# Designing a minibinder against an archaeal TPP-binding domain

The target was an archaeal thiamine pyrophosphate enzyme N-terminal TPP-binding domain-containing protein.

Target sequence: MNKLDLTDYDIIVGVPCSKFKNILDYSNCIIVTREDEGVALAVGAYLSGKKPLVFVQSSGFMNTLDILTSLCKPYGIKIPLLISLRTKPEHHEFCGMITEDLLKLLRLVEGKDYFLVRE

Starting binder: GKDKKSLIYVTAIKYMFRFARYLYSKLNDDDDDDDDDDDDDYDFAAAMEKLEEKFQNIDWDDEEALEKLMDEVKKFLQKLLDAIKKQ

In silico complex, binder last:
Amino acid sequence: MNKLDLTDYDIIVGVPCSKFKNILDYSNCIIVTREDEGVALAVGAYLSGKKPLVFVQSSGFMNTLDILTSLCKPYGIKIPLLISLRTKPEHHEFCGMITEDLLKLLRLVEGKDYFLVRE
Amino acid sequence: GKDKKSLIYVTAIKYMFRFARYLYSKLNDDDDDDDDDDDDDYDFAAAMEKLEEKFQNIDWDDEEALEKLMDEVKKFLQKLLDAIKKQ
Repeated sequence: MNKLDLTDYDIIVGVPCSKFKNILDYSNCIIVTREDEGVALAVGAYLSGKKPLVFVQSSGFMNTLDILTSLCKPYGIKIPLLISLRTKPEHHEFCGMITEDLLKLLRLVEGKDYFLVRE
Repeated sequence: GKDKKSLIYVTAIKYMFRFARYLYSKLNDDDDDDDDDDDDDYDFAAAMEKLEEKFQNIDWDDEEALEKLMDEVKKFLQKLLDAIKKQ
């Protein structure tokens, strides 16, 4: 499993979350208001030959499922994701589990296709 | 698949234009861009409109034409990215 190295990415785009404060420098990121728009911008960057990274929290990851399943997966477009998970309290653990189950169903590989920020 | 290529190209071109519109808005945020680069002025707005008009008028079943247009938009996007980098 590969460790996240931000210097690998030409374009870093997403929706801020407090869990990213010690990982990302937002002044060097594209900030969007909707997570699916972040993936859409990243797709455009990818198609133009750039390496994008998209950051979202687990609830925002749900917002990206349409574009991931209808565009990215069918057309072989690989957009790396940085996803923050909540694990507390108990209902947040279920949300985190749904996220990981969905990543498995999408056959995405941790350290390659996505990176998780756990509590 | 047989008709998947035209759908792929149409979809890709749409997302590439979305990114192009975003990049153009970033280039246009600079208010001091009045006549600094008059040596080789490239009119990004006009070029983007021409490409968008081409896309609107193209036969979406014509894979060869769509592939060519996608290449044109990709080159345009690279120009936009290069221009933003110089800011």

All structures and binding effects described here were predicted by computation, and none was measured.

## Helix 1 and the target's hydrophobic surface

The first mutant combined L7I and Y22L in the binder's helix 1. Leu7 had grazed the target's Tyr75, while Tyr22 had rested on the target's Ile30 and Leu41. The pair was expected to hurt, so the starting design remained the template, the best design so far. No reliable binding pose emerged. Leucine may have covered that hydrophobic patch less well than the tyrosine ring.

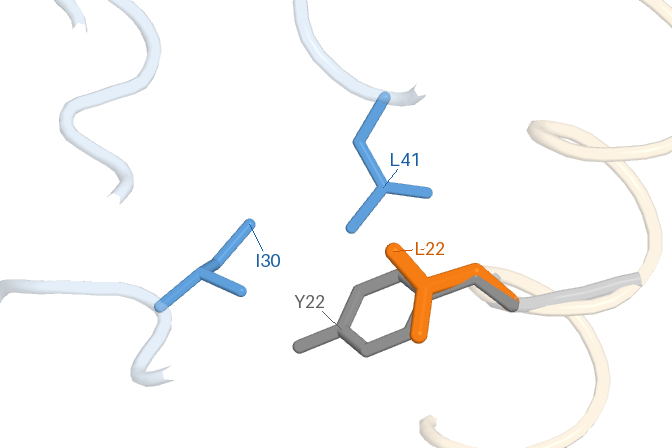
Y22L laid onto the template's pose near target Ile30 and Leu41, with the old side chain gray, the new one orange and target residues blue. Dashes in these pictures mark polar contacts in a single prediction; the text counts only contacts that most of the models share.

Y22L was next paired with K74Q, in helix 3, where the binder's Lys74 had leaned on the target's Ser48. This too was expected to hurt and was dropped. The complex was again too uncertain to assign contacts. Suspicion fell on the shared Y22L, although it was never tested alone.

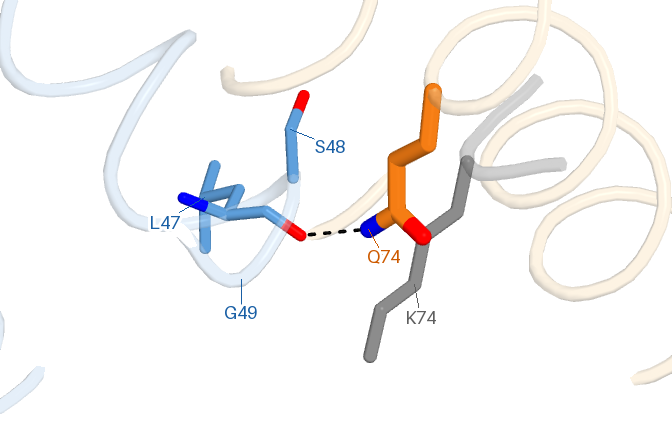
K74Q beside target Leu47, Ser48 and Gly49.

T11I and M16L changed two binder residues in helix 1. Thr11 had only brushed the target's Leu71 and Tyr75, and Met16 had lain against the target's Leu47. Together the edits were expected to help, and the mutant became the template. Ile11 now packed against Tyr75, and Leu16 reached both Leu47 and Ser48, though the binder's Leu77 lost its firm contact with Ser48. Replacing threonine's hydroxyl with hydrocarbon plausibly suited the aromatic ring, but either edit could have supplied the gain.

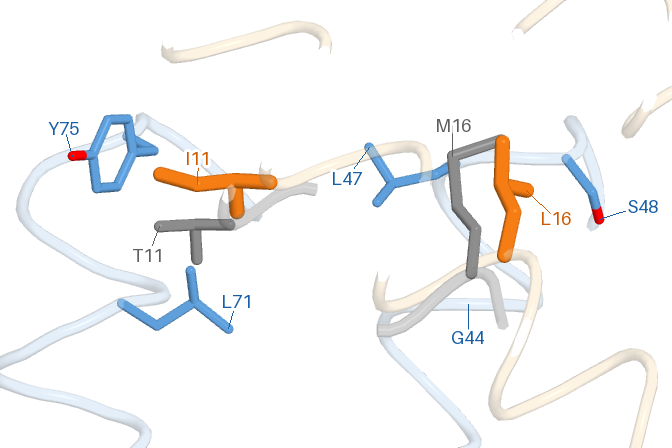
M16L and T11I with target Gly44, Leu47, Ser48, Leu71 and Tyr75.

I8T and Y15T put threonines into the same helix. The binder's Ile8 had touched the target's Tyr75, and its Tyr15 had spanned the target's Ala40, Val43 and Leu71. The substitutions were expected to hurt badly and were discarded. No dependable pose was found, probably because a short polar side chain could not cover the nonpolar surface beneath Tyr15.

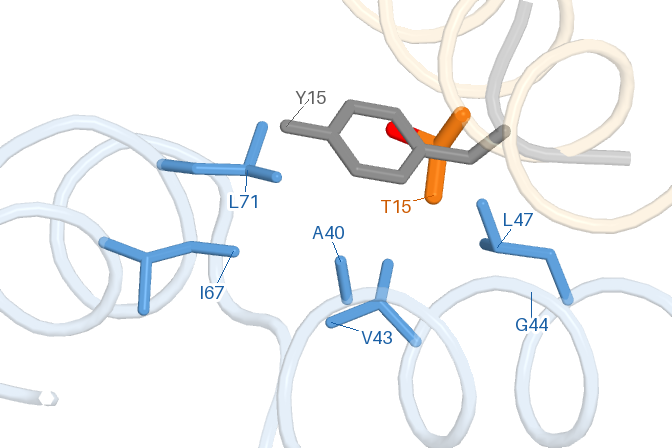
Y15T among target Ala40, Val43, Gly44, Leu47, Ile67 and Leu71.

Another mutant carried Y22A and K75G. The binder's Tyr22 still lay on target Ile30 and Leu41, whereas its Lys75, in helix 3, had no lasting contact with the target. A large setback followed: the pair was expected to hurt, and the template stood. The binder could not be placed with confidence. Alanine removed packing surface, and glycine, whose flexibility disfavors helices, may have loosened helix 3.

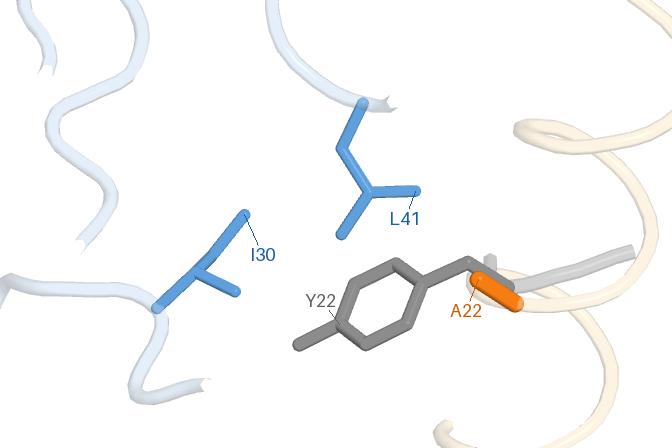
Y22A laid onto the template's pose beside target Ile30 and Leu41.

Y15L, L16G and Y22W altered three contacting binder residues at once. Tyr15 had covered target Ala40, Val43 and Leu71, Leu16 had met Leu47 and Ser48, and Tyr22 had met Ile30 and Leu41. The trio was expected to hurt severely and was not kept. With no trustworthy pose, blame could not be divided, but glycine both removed a packing side chain and risked weakening the helix.

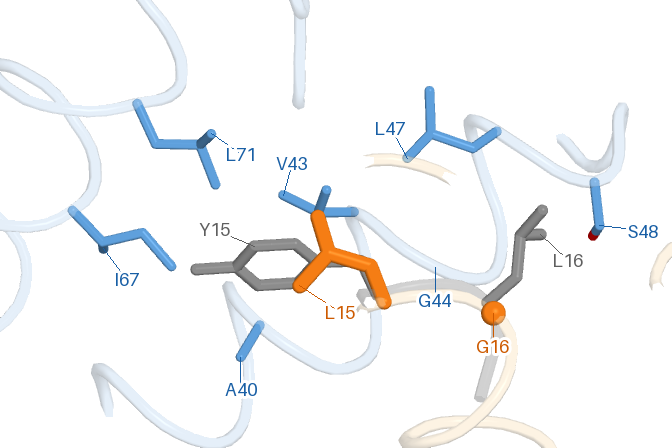
Y15L and L16G laid onto the template's pose near target Ala40, Val43, Leu47, Ser48 and Leu71.

Y15R and L16Q brought polar groups to the binder positions facing target Ala40, Val43 and Leu71, and Leu47 and Ser48, respectively. These edits were also expected to hurt greatly, leaving the template unchanged. The modelled complex was unreliable. Burying charged or polar groups against hydrocarbon costs them their hydrogen bonds to water, a likely penalty here.

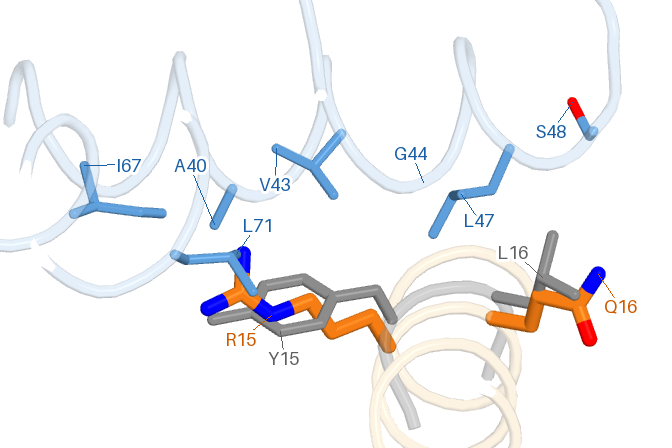
Y15R and L16Q laid onto the template's pose near target Ala40, Val43, Leu47, Ser48 and Leu71.

## The Lys50 edge and the Ile30 patch

A47E changed a residue in the binder's helix 2 that made no steady target contact. It came with Q78D in helix 3, where Gln78 had hydrogen-bonded to Lys50 in a target loop. This mutant was expected to help and took over as the template. Glu47 stayed clear of the target, while Asp78 formed a salt bridge with Lys50. Pairing opposite charges was the likelier source of the gain, though it was not isolated.

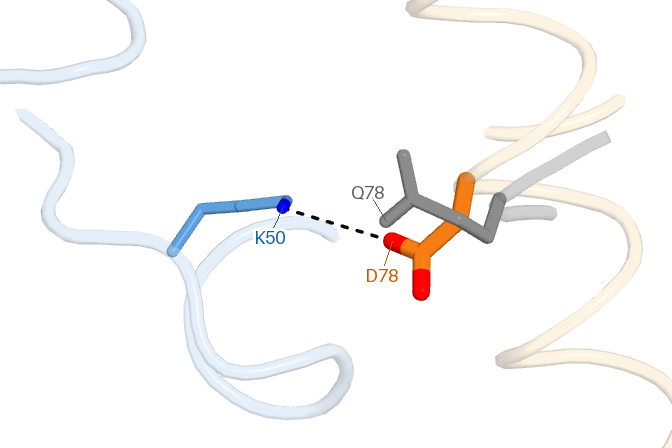
Q78D beside target Lys50.

Y22A was then combined with D30K. The binder's Tyr22 had packed against target Ile30 and Leu41, and its Asp30, farther along helix 1, had no regular partner on the target. On this template the edits were expected to hurt heavily, and they were set aside. No convincing pose formed, suggesting that this design still relied on the tyrosine's packing.

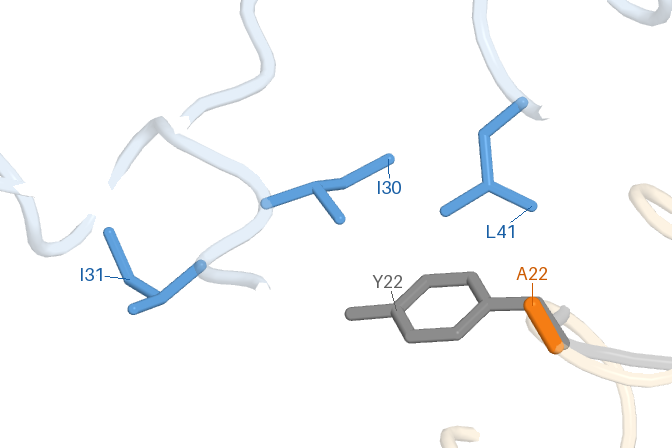
Y22A laid onto the template's pose near target Ile30, Ile31 and Leu41.

The next mutant joined I8R in helix 1 to L80T and L81M in helix 3. The binder's Ile8 had rested on target Tyr75 and its Leu81 on target Lys50, while Leu80 had no stable target contact. The combination was expected to help, and all three edits entered the template. Arg8 kept the Tyr75 contact, Thr80 stayed off the target, and Met81 reached the target's strand residue Ile11 as well as Lys50. Methionine's longer, flexible chain may have extended the interface, and arginine can lie well against an aromatic ring.

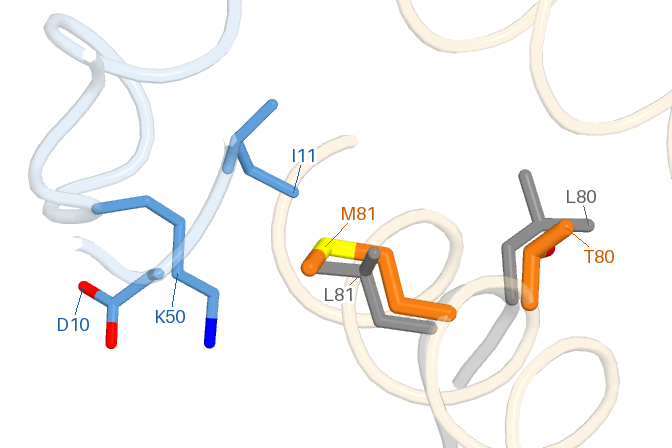
L81M and L80T with target Asp10, Ile11 and Lys50.

L7I was tried with D78G. The binder's Leu7 had lightly touched target Tyr75, and its Asp78 had held the salt bridge to target Lys50. The mutant was expected to hurt considerably and was rejected. Ile7 still only skimmed Tyr75, but Gly78 lost Lys50, the pose shifted, and the binder's Lys74 came away from target Ser48. Losing the charge pair while putting glycine in a helix was the probable cause.

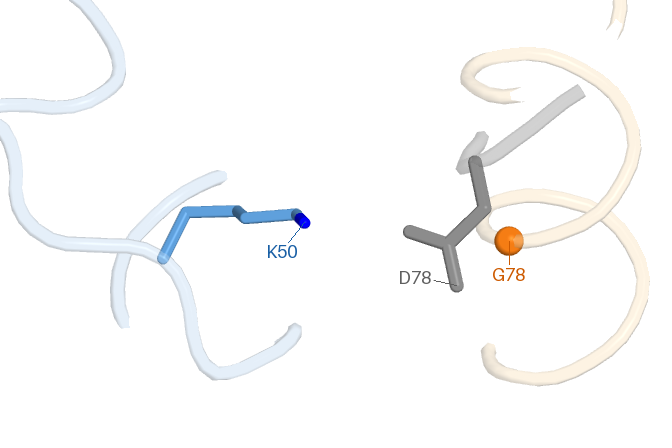
D78G beside target Lys50.

Y22A and D30K were applied again, now to the template containing Arg8, Thr80 and Met81. As before, the binder's Tyr22 had touched target Ile30 and Leu41, and Asp30 had no steady contact. This time the pair was expected to help, and it was carried forward. Ala22 retained Leu41, and Lys30 remained off the target. Elsewhere, the binder's Arg18 gained packing on target Leu41, its Lys26 hydrogen-bonded to the backbone of target Cys29, and its Met81 reached target Asp10. Perhaps the smaller residue let helix 1 settle closer once other contacts could hold the pose. The same edits had opposite predicted effects on different templates.

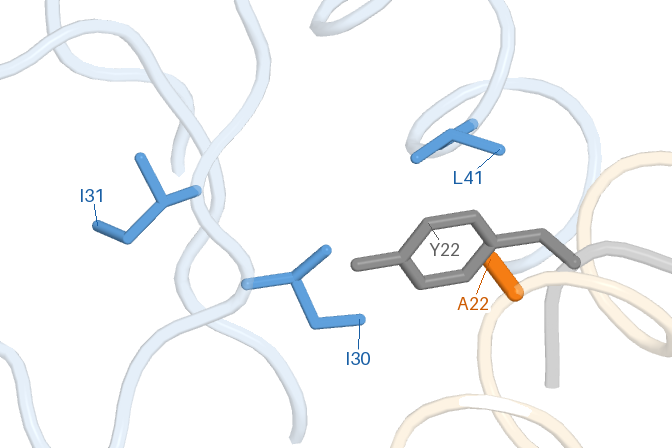
Y22A with target Ile30, Ile31 and Leu41.

## Around Ser48 and the interface margins

Y9L replaced a binder residue in helix 1 with no persistent target contact, and L77I replaced a helix 3 leucine that just grazed target Ser48. The two were expected to help, giving a new template. Leu9 made no steady contact either, but Ile77 packed against Ser48. Branching nearer the backbone may have fitted this small target residue better, although an indirect effect of Y9L remained possible.

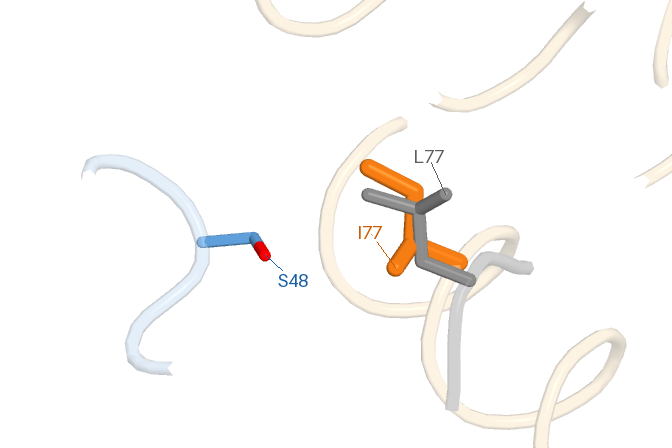
L77I beside target Ser48.

L23F was coupled with the reversal I77L. The binder's Leu23, in helix 1, had brushed target Ile11 and Ile30, while Ile77 had sat against target Ser48. The result was expected to hurt sharply, and neither edit was retained. No credible pose remained. Since earlier templates had docked with Leu77, crowding by the phenylalanine ring was the stronger suspect.

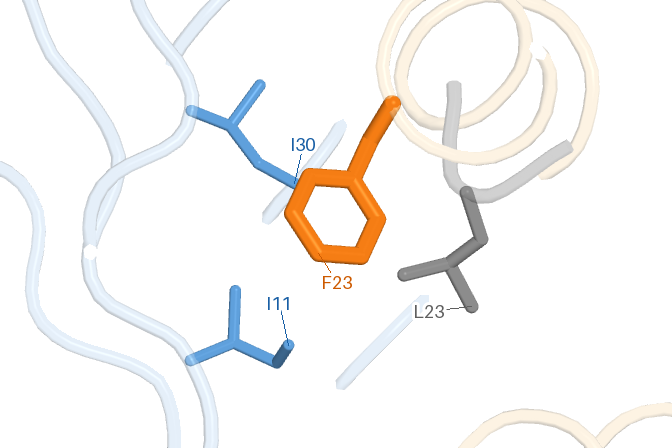
L23F laid onto the template's pose near target Ile11 and Ile30.

N28R in helix 1 and E53A in helix 2 changed binder residues that had not engaged the target. They were expected to make little difference, so the template stayed. Neither new side chain found a partner, which probably explained why the added positive charge achieved nothing.

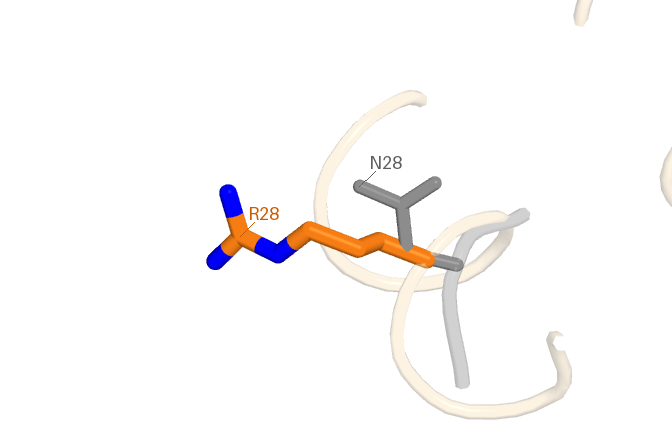
N28R, with no target residue close enough to be drawn.

E64K and K74I both fell in the binder's helix 3, where Glu64 had no steady target contact and Lys74 had touched target Ser48. Expected neither to help nor to hurt, they were not adopted. Lys64 stayed away from the target, and Ile74 preserved the Ser48 contact, suggesting that lysine had served mainly through its hydrocarbon chain.

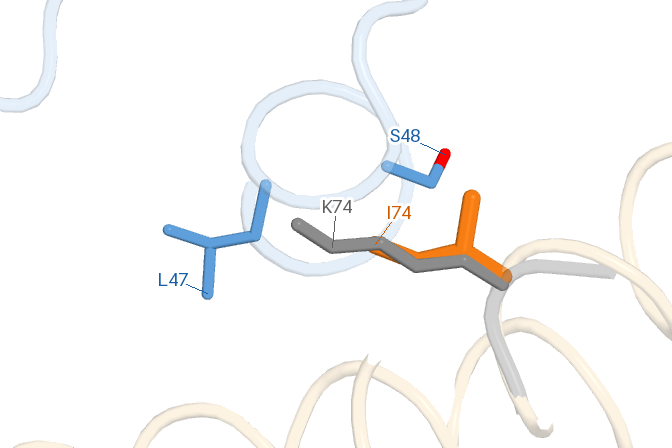
K74I beside target Leu47 and Ser48.

K74I also appeared with S25N, again replacing the binder lysine against target Ser48, along with a helix 1 serine that lacked a target partner. Binding was expected to stay about the same, and the template was kept. Asn25 gained nothing and Ile74 again met Ser48, supporting the view that this contact needed no charge.

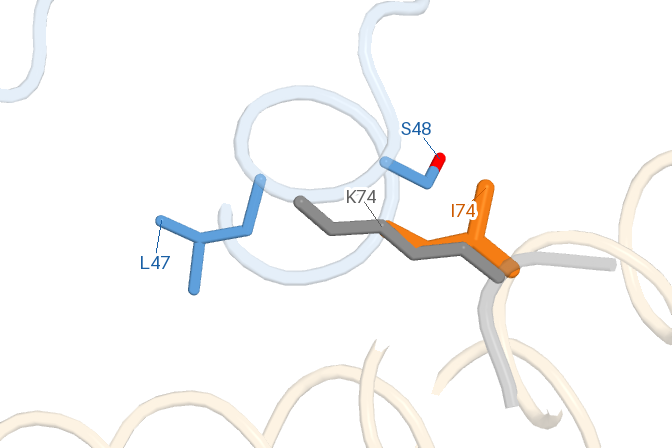
K74I with target Leu47 and Ser48.

D3Q altered a residue in the binder's N-terminal loop that had skimmed target Tyr75, and D82A altered a helix 3 residue without a steady contact. The expected effect was negligible, and the template was retained. Gln3 hydrogen-bonded to Tyr75, while Ala82 stayed uninvolved. An exposed hydrogen bond from a loop may gain little over bonding to water.

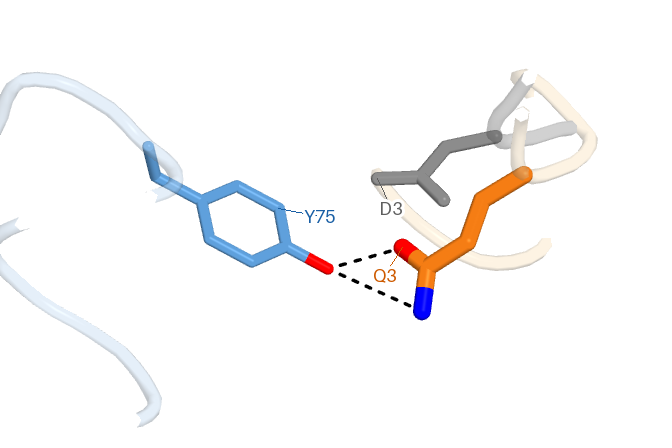
D3Q beside target Tyr75.

## The interface as a whole

The best design carried I8R, Y9L, T11I, M16L, Y22A, D30K, A47E, L77I, Q78D, L80T and L81M. It was predicted to bind far better than the starting design, with a confidently modelled interface.

Final binder: GKDKKSLRLVIAIKYLFRFARALYSKLNDKDDDDDDDDDDDYDFAAEMEKLEEKFQNIDWDDEEALEKLMDEVKKFIDKTMDAIKKQ

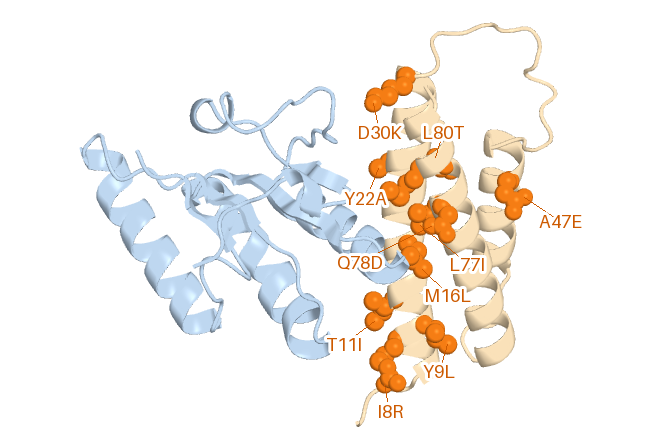
The final complex, with the target pale blue, the binder pale orange and side chains that differ from the start as orange spheres.

The predictions favored a hydrophobic center on the binder's helix 1: Tyr15 over target Ala40, Val43 and Leu71, Leu16 against Leu47 and Ser48, and the unedited Phe19 over Ile11, Gly44 and Ala45. Around it, binder Arg18 paired with target Glu37, Lys26 bonded to the Cys29 backbone, and Arg8 lay on Tyr75. A small residue at binder position 22, facing target Leu41, was favored only after the edits at 8, 80 and 81.

On helix 3, they favored isoleucine at 77 and either lysine or isoleucine at 74 against target Ser48, an acidic residue at 78 for Lys50, and a long nonpolar side chain at 81 reaching Asp10 and Ile11.

The predictions disfavored mutants that replaced Tyr15, made position 16 polar, enlarged Leu23 or put glycine into the contacting helices. Because edits always came in groups, these preferences remained inferences about individual positions.